# Mutating a minibinder against a KaiB domain-containing protein

The target is a KaiB domain-containing protein from Acidovorax.

Target sequence: MNPMARTETRHAQHEQPAEVSQPNDYRLYVSMASPISLRAIANARRILQEAYPGTHLLTVLNIAEHVDLARADQIIVSPTLLRLAPLPQRRFIGDLSDLNRLRRAFGILPAQGAA

Starting binder sequence: SELERIIKVANEAIGLLRKLKKDPEVELDGVTYEDAIIFALELLGFKVTPEVKKLAKKLAKEAEKEDN

A model of the two together, with the target as the first chain:
């Protein structure tokens, strides 16, 4: 297997080119600049930075400005963090306030119980 | 009528949230039926008046009772 640890970290000239696919591609849908939305954005950014530093893409979408995309992604509650890659797709729905639950889901913390 | 459309949207939102609760690829935390109903109505361009909120709350309570 090719251990491609190639990262487009901090200093990359290419922040979010339309055609560059990252191995960990996420969308975060939020309704508005509410306290709940602001926390969800901060927590999603933190979790992806912890799990995949330099090897992720997070696109934050205000639903009111991207209604067609939200419908195509079948968003039914805000906030929703949608994993587009790797497959299978996953959804994290709700206010995303429990960081340790997110850390376990992303493999940053071990699952409950000892390995 | 608009009321009939609102009720249909609300029932669809309830049904979708129930399906998501069963989906192993979905993590739900802190999501209520009322939130899902109001979100669906706003996404489709309905005005969420105090009367609509009261209806959404009633339907959400009924859905929550049926789950537990």

Nothing here is measured in a lab: the structures and the effects of the mutations are all computed predictions.

## The binder's strand and the loop before it

Does V26S damage the binder's interface with the target?

Yes, predicted binding suffers greatly. In the parent sequence, the best design so far, binder Val26 rests against target Arg91 and Ile93. With serine, the binder cannot be placed reliably, perhaps because a polar hydroxyl suits this nonpolar contact poorly.

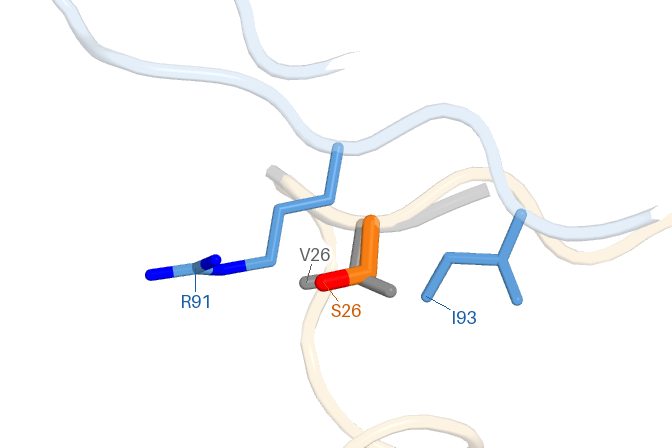
V26S, with the old side chain in gray, the new one in orange and target Arg91 and Ile93 in blue. The close-ups each come from a single predicted structure, whose polar contacts are dashed; a bond that most other predictions lack is treated as absent in the text.

Do V26S and E27Y together make the binder less effective?

Yes, it is predicted to be less effective. Binder Tyr27 lies against target Phe92, Arg101 and Leu102, but gives up glutamate's salt bridges to Arg90 and Arg101. Binder Ser26 makes no lasting contact, and the backbone hydrogen bonds to target Arg91 disappear, suggesting that the strand pairing frays.

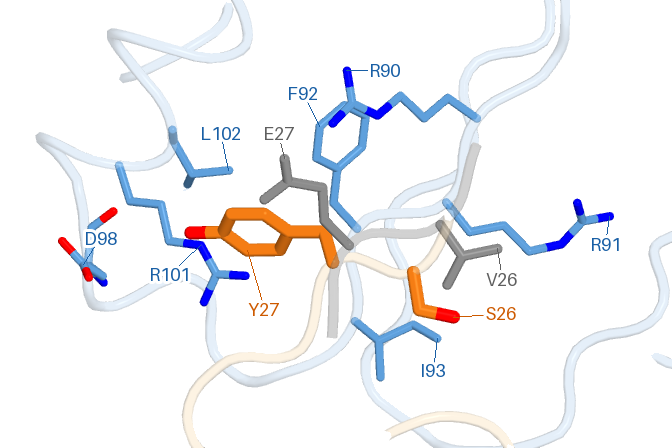
V26S and E27Y beside target Arg90 through Ile93, Arg101 and Leu102.

Is the variant with E25N and D29K a stronger binder than the parent sequence?

Yes, it is predicted to be much stronger, and both mutations carry forward. Binder Asp29 sits near the negative target Asp95; lysine removes that repulsion and adds a backbone hydrogen bond there, though it now faces the positive Arg101. Binder Asn25 keeps the backbone bond to target Arg91. Charge relief is a plausible reason, but neither mutation is tested alone.

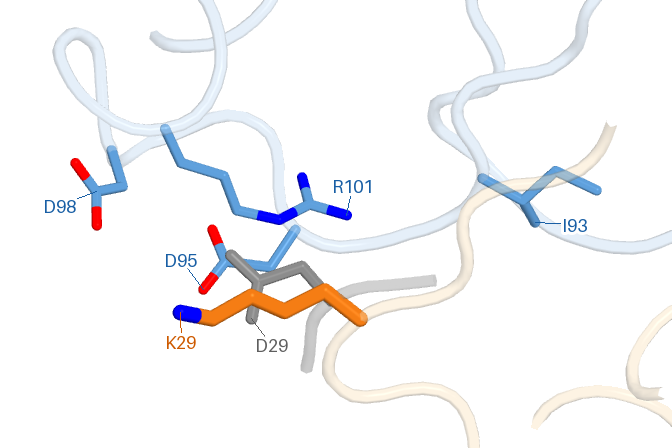
D29K near target Ile93, Asp95 and Arg101.

## The second helix and the loop before it

Do A36L and F39V harm the interface?

Yes, modelled binding suffers badly, and no dependable complex emerges. In the parent sequence, Phe39 spans target Ile63, Ile75, Ile76 and Val77, while binder Ala36 only grazes the last two. Valine may leave that hydrophobic patch uncovered, leucine may crowd it, or both.

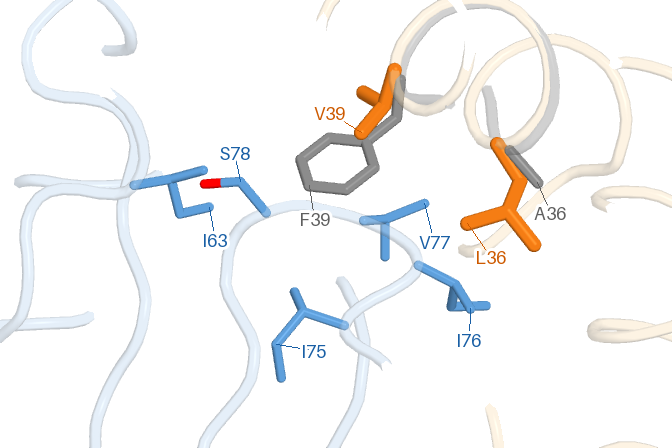
A36L and F39V, overlaid on the parent's pose, near target Ile63 and Ile75 through Ser78.

Do V31M and A36W render the binder less effective?

Yes, far less effective in the prediction, which leaves its placement uncertain. Binder Val31 normally nestles against target Val77 and Ile93, and binder Ala36 brushes target Ile76 and Val77. Both replacements are larger and may hold the surfaces apart.

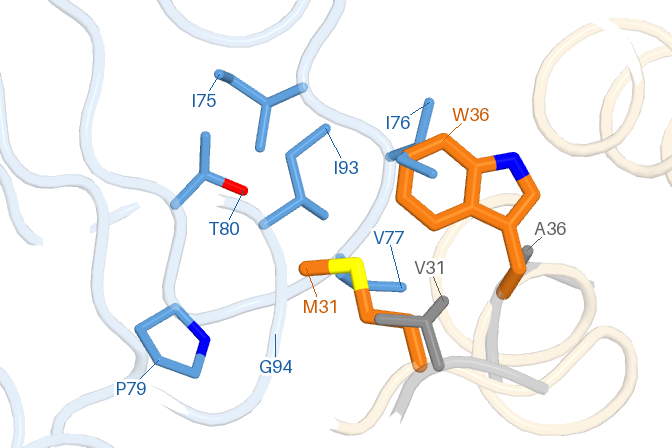
V31M and A36W, overlaid on the parent's pose, near target Ile76, Val77 and Ile93.

Does the variant with A36I and L43F bind more strongly than the parent sequence?

No, it is expected to be weaker. Binder Ile36 meets target Ile76, and binder Phe43 adds target Ile63 and Ala70 to leucine's partners, Val67 and Arg71. Binder Leu17, however, lets go of target Ile76, so the added bulk may disturb the first helix's fit.

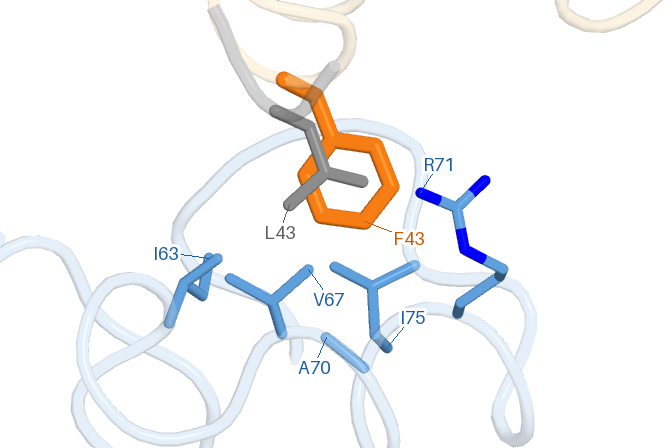
L43F among target Ile63, Val67, Ala70 and Arg71.

## The strand and the first helix

Would V26W with K29Y damage the interface?

Yes, predicted binding falls sharply, with no trustworthy arrangement of the two chains. Large rings replace both binder Val26, beside target Arg91 and Ile93, and binder Lys29, beside target Asp95 and Arg101. Crowding along the strand is possible, but either mutation could be responsible.

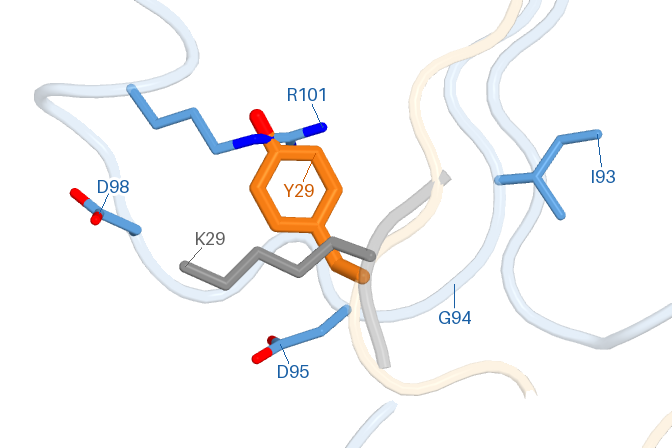
K29Y, overlaid on the parent's pose, near target Ile93, Asp95 and Arg101.

Do V26A and K29F leave the binder less effective?

No, it is predicted to be more effective, and this becomes the parent sequence. Binder Phe29 keeps both backbone bonds and settles against target Phe92 through Leu96, Arg101 and Leu102, with no charge to repel Arg101. Binder Ala26 only skims target Arg91 and Ile93. The ring's broad contact may outweigh that loss, though the two effects are not separated.

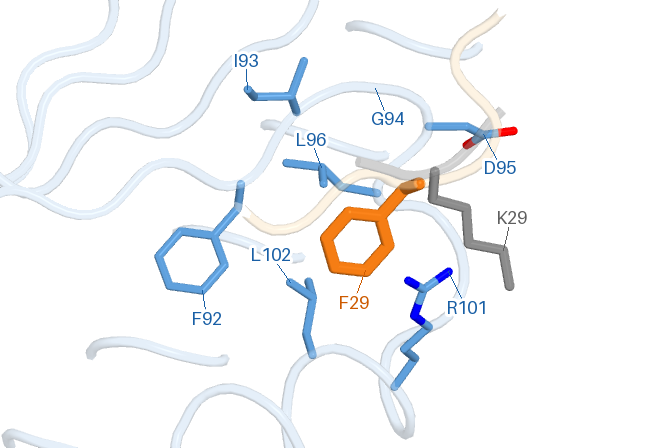
K29F with target Phe92 through Leu96, Arg101 and Leu102.

Is the L17M and F29D variant stronger than the parent sequence?

No, its computed binding is much weaker. Binder Met17 touches target Ile76 as leucine does. Binder Asp29 gains a salt bridge to target Arg101 but loses most of the ring's packing. An acid near target Asp95 may be costly, and methionine may contribute too.

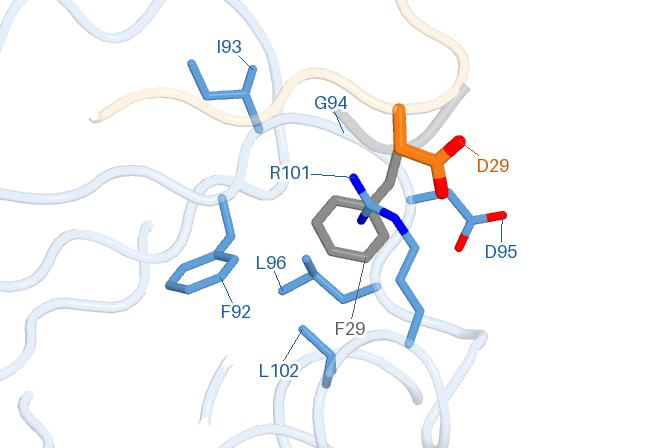
F29D near target Phe92, Asp95 and Arg101.

Do L17M and A26Y hurt the interface?

Yes, binding is predicted to suffer heavily. Binder Tyr26 presses on target Arg91 and Ile93 more than alanine does, but binder Met17 leaves target Ile76. Binder Leu20 also loses target Ile93, and binder Asn25 loses target Pro88 and Arg90. The large ring may be displacing its neighbours.

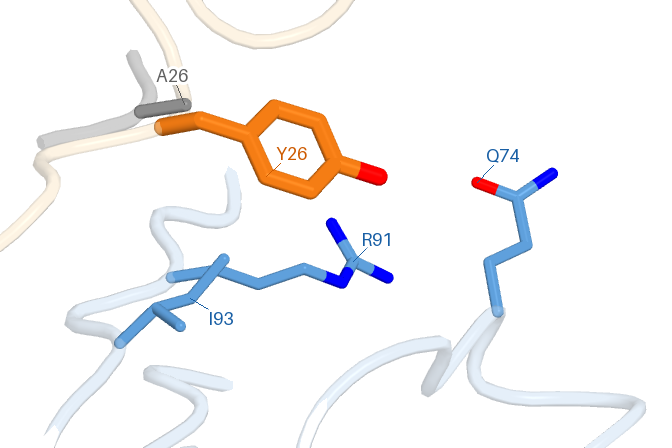
A26Y beside target Gln74, Arg91 and Ile93.

Does L20Y make the binder less effective?

No, it is modelled as more effective, and Tyr20 joins the parent sequence. Tyrosine retains leucine's contacts with target Ile76 and Ile93, leans on Arg91, and hydrogen-bonds to both Arg91 and the backbone of Gln74. A ring with a polar tip appears to suit this border between hydrophobic and polar surface.

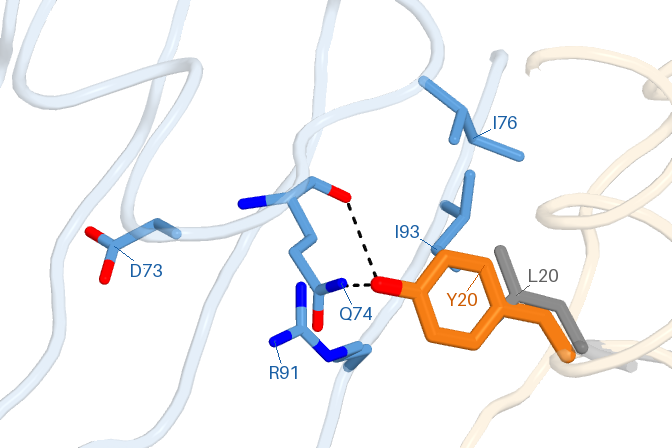
L20Y among target Gln74, Ile76, Arg91 and Ile93.

Is the F29N variant a stronger binder than the parent sequence?

No, the two are predicted to be about equivalent, and Phe29 stays. Binder Asn29 loses most of the packing, but keeps the backbone bonds to target Ile93 and Asp95 and adds a hydrogen bond to the Asp95 backbone. That bond may compensate, so a ring seems optional here.

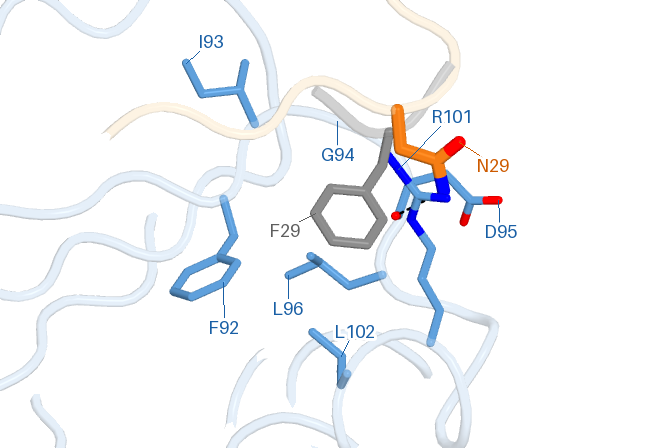
F29N near target Ile93, Asp95 and Arg101.

## Both helices and the strand

Do F39M and L43Y damage the interface?

Yes, predicted binding suffers. Binder Phe39 covers target Ile63 and Ile75 through Ser78, whereas methionine reaches only Val77. Binder Tyr43 picks up target Ile63, Ala70 and Ile75, bonding to the Ile75 backbone, but leaves Arg71. Those gains apparently cannot replace what is lost.

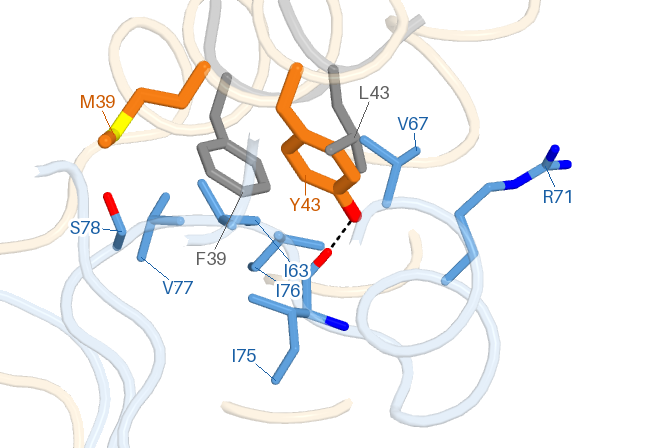
F39M and L43Y beside target Ile63, Val67, Arg71, Ile75 and Val77.

Do Y20L and F29D render the binder less effective?

Yes, it is expected to be far less effective. Binder Leu20 cannot make tyrosine's hydrogen bonds to target Gln74 and Arg91. Binder Asp29 loses the ring's packing and the backbone bond to target Asp95, whose charge it shares. Since the similarly sized asparagine is tolerated, that charge probably adds to the cost of undoing L20Y.

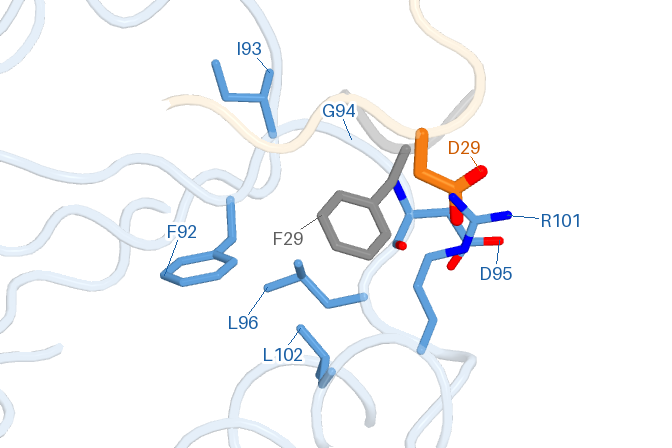
F29D with target Ile93, Asp95 and Arg101.

Is the variant with Y20T and A36M stronger than the parent sequence?

No, its modelled binding is weaker. Binder Thr20 keeps only target Ile76 of tyrosine's partners, and binder Met36 now presses on the same residue. Binder Leu17 and Leu43 both lose their contacts, hinting that the helices sit less snugly.

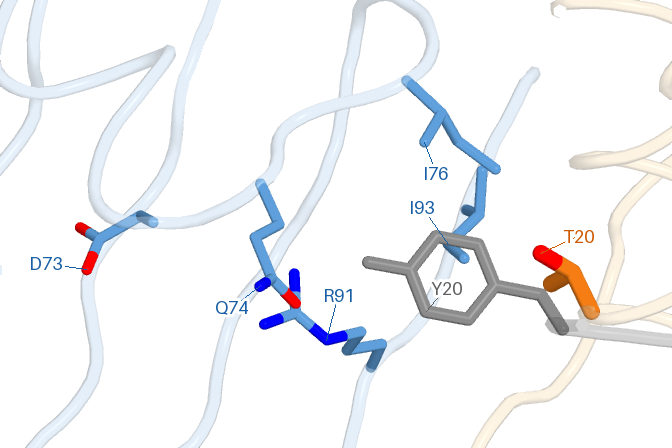
Y20T near target Gln74, Ile76, Arg91 and Ile93.

Does E27L harm the interface?

No, predicted binding roughly holds, and the parent sequence keeps Glu27. Leucine forfeits the salt bridges to target Arg90 and Arg101, but gains contact with Phe92 and preserves the backbone bonds to Arg91 and Ile93. Strand pairing may matter more here than charge.

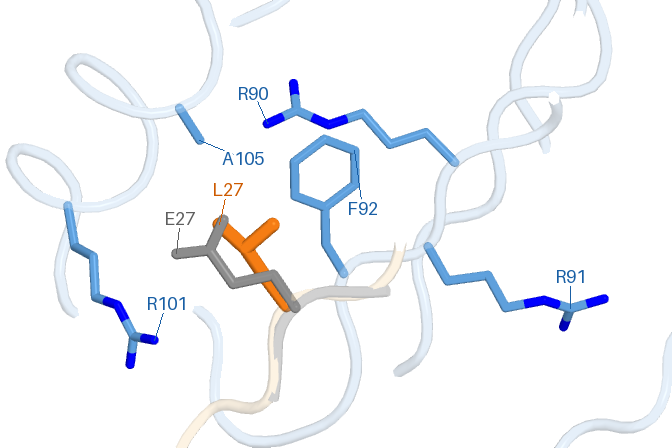
E27L beside target Arg90, Phe92 and Arg101.

Do K19L and F29V make the binder less effective?

Yes, it is computed to be much less effective. Binder Leu19 loses lysine's hydrogen bond to target Gln74. Binder Val29 adds a backbone bond to target Leu96, but its packing shrinks and shifts to Leu96, Asp98 and Leu102. This step cannot show which loss matters more.

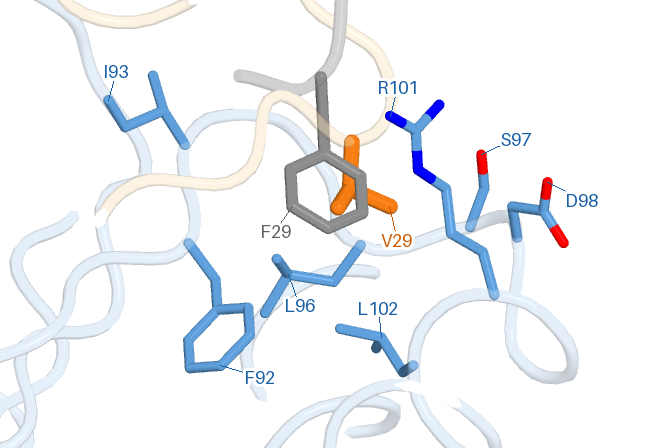
F29V among target Leu96, Asp98, Arg101 and Leu102.

## The interface as a whole

The best design comes from the L20Y step and also carries E25N, V26A and D29F relative to the start. It is predicted to bind far better than the start, with a confidently modelled interface.

Its sequence: SELERIIKVANEAIGLLRKYKKDPNAELFGVTYEDAIIFALELLGFKVTPEVKKLAKKLAKEAEKEDN

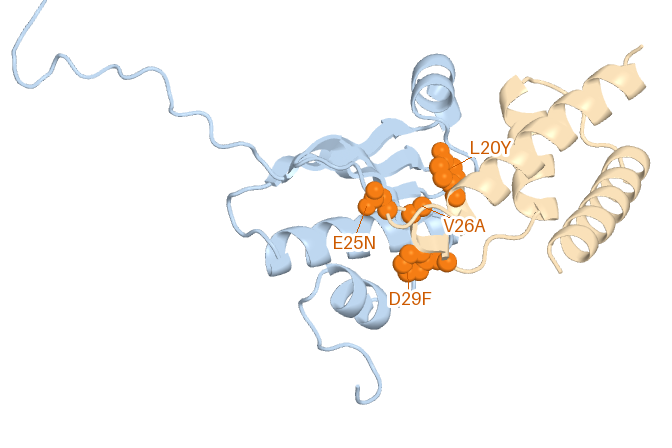
The final complex, with the target pale blue, the binder pale orange and side chains that differ from the start as orange spheres.

The predictions favor a binder whose backbone at positions 25, 27 and 29 pairs with target Arg91, Ile93 and Asp95. Along that stretch, binder position 26 seems to want a small nonpolar side chain, position 27 accepts glutamate or leucine, and position 29 does about equally well with phenylalanine or asparagine.

On the binder's helices, they favor Tyr20 reaching target Gln74 and Arg91, Phe39 over the hydrophobic patch around target Ile76, Leu43 against target Val67, and a small Ala36.

They disfavor serine at binder position 26 and probably aspartate at 29. Large rings at 26, added bulk at 36, methionine at 17 and smaller side chains at 39 also look worth avoiding, though each appears only alongside another mutation.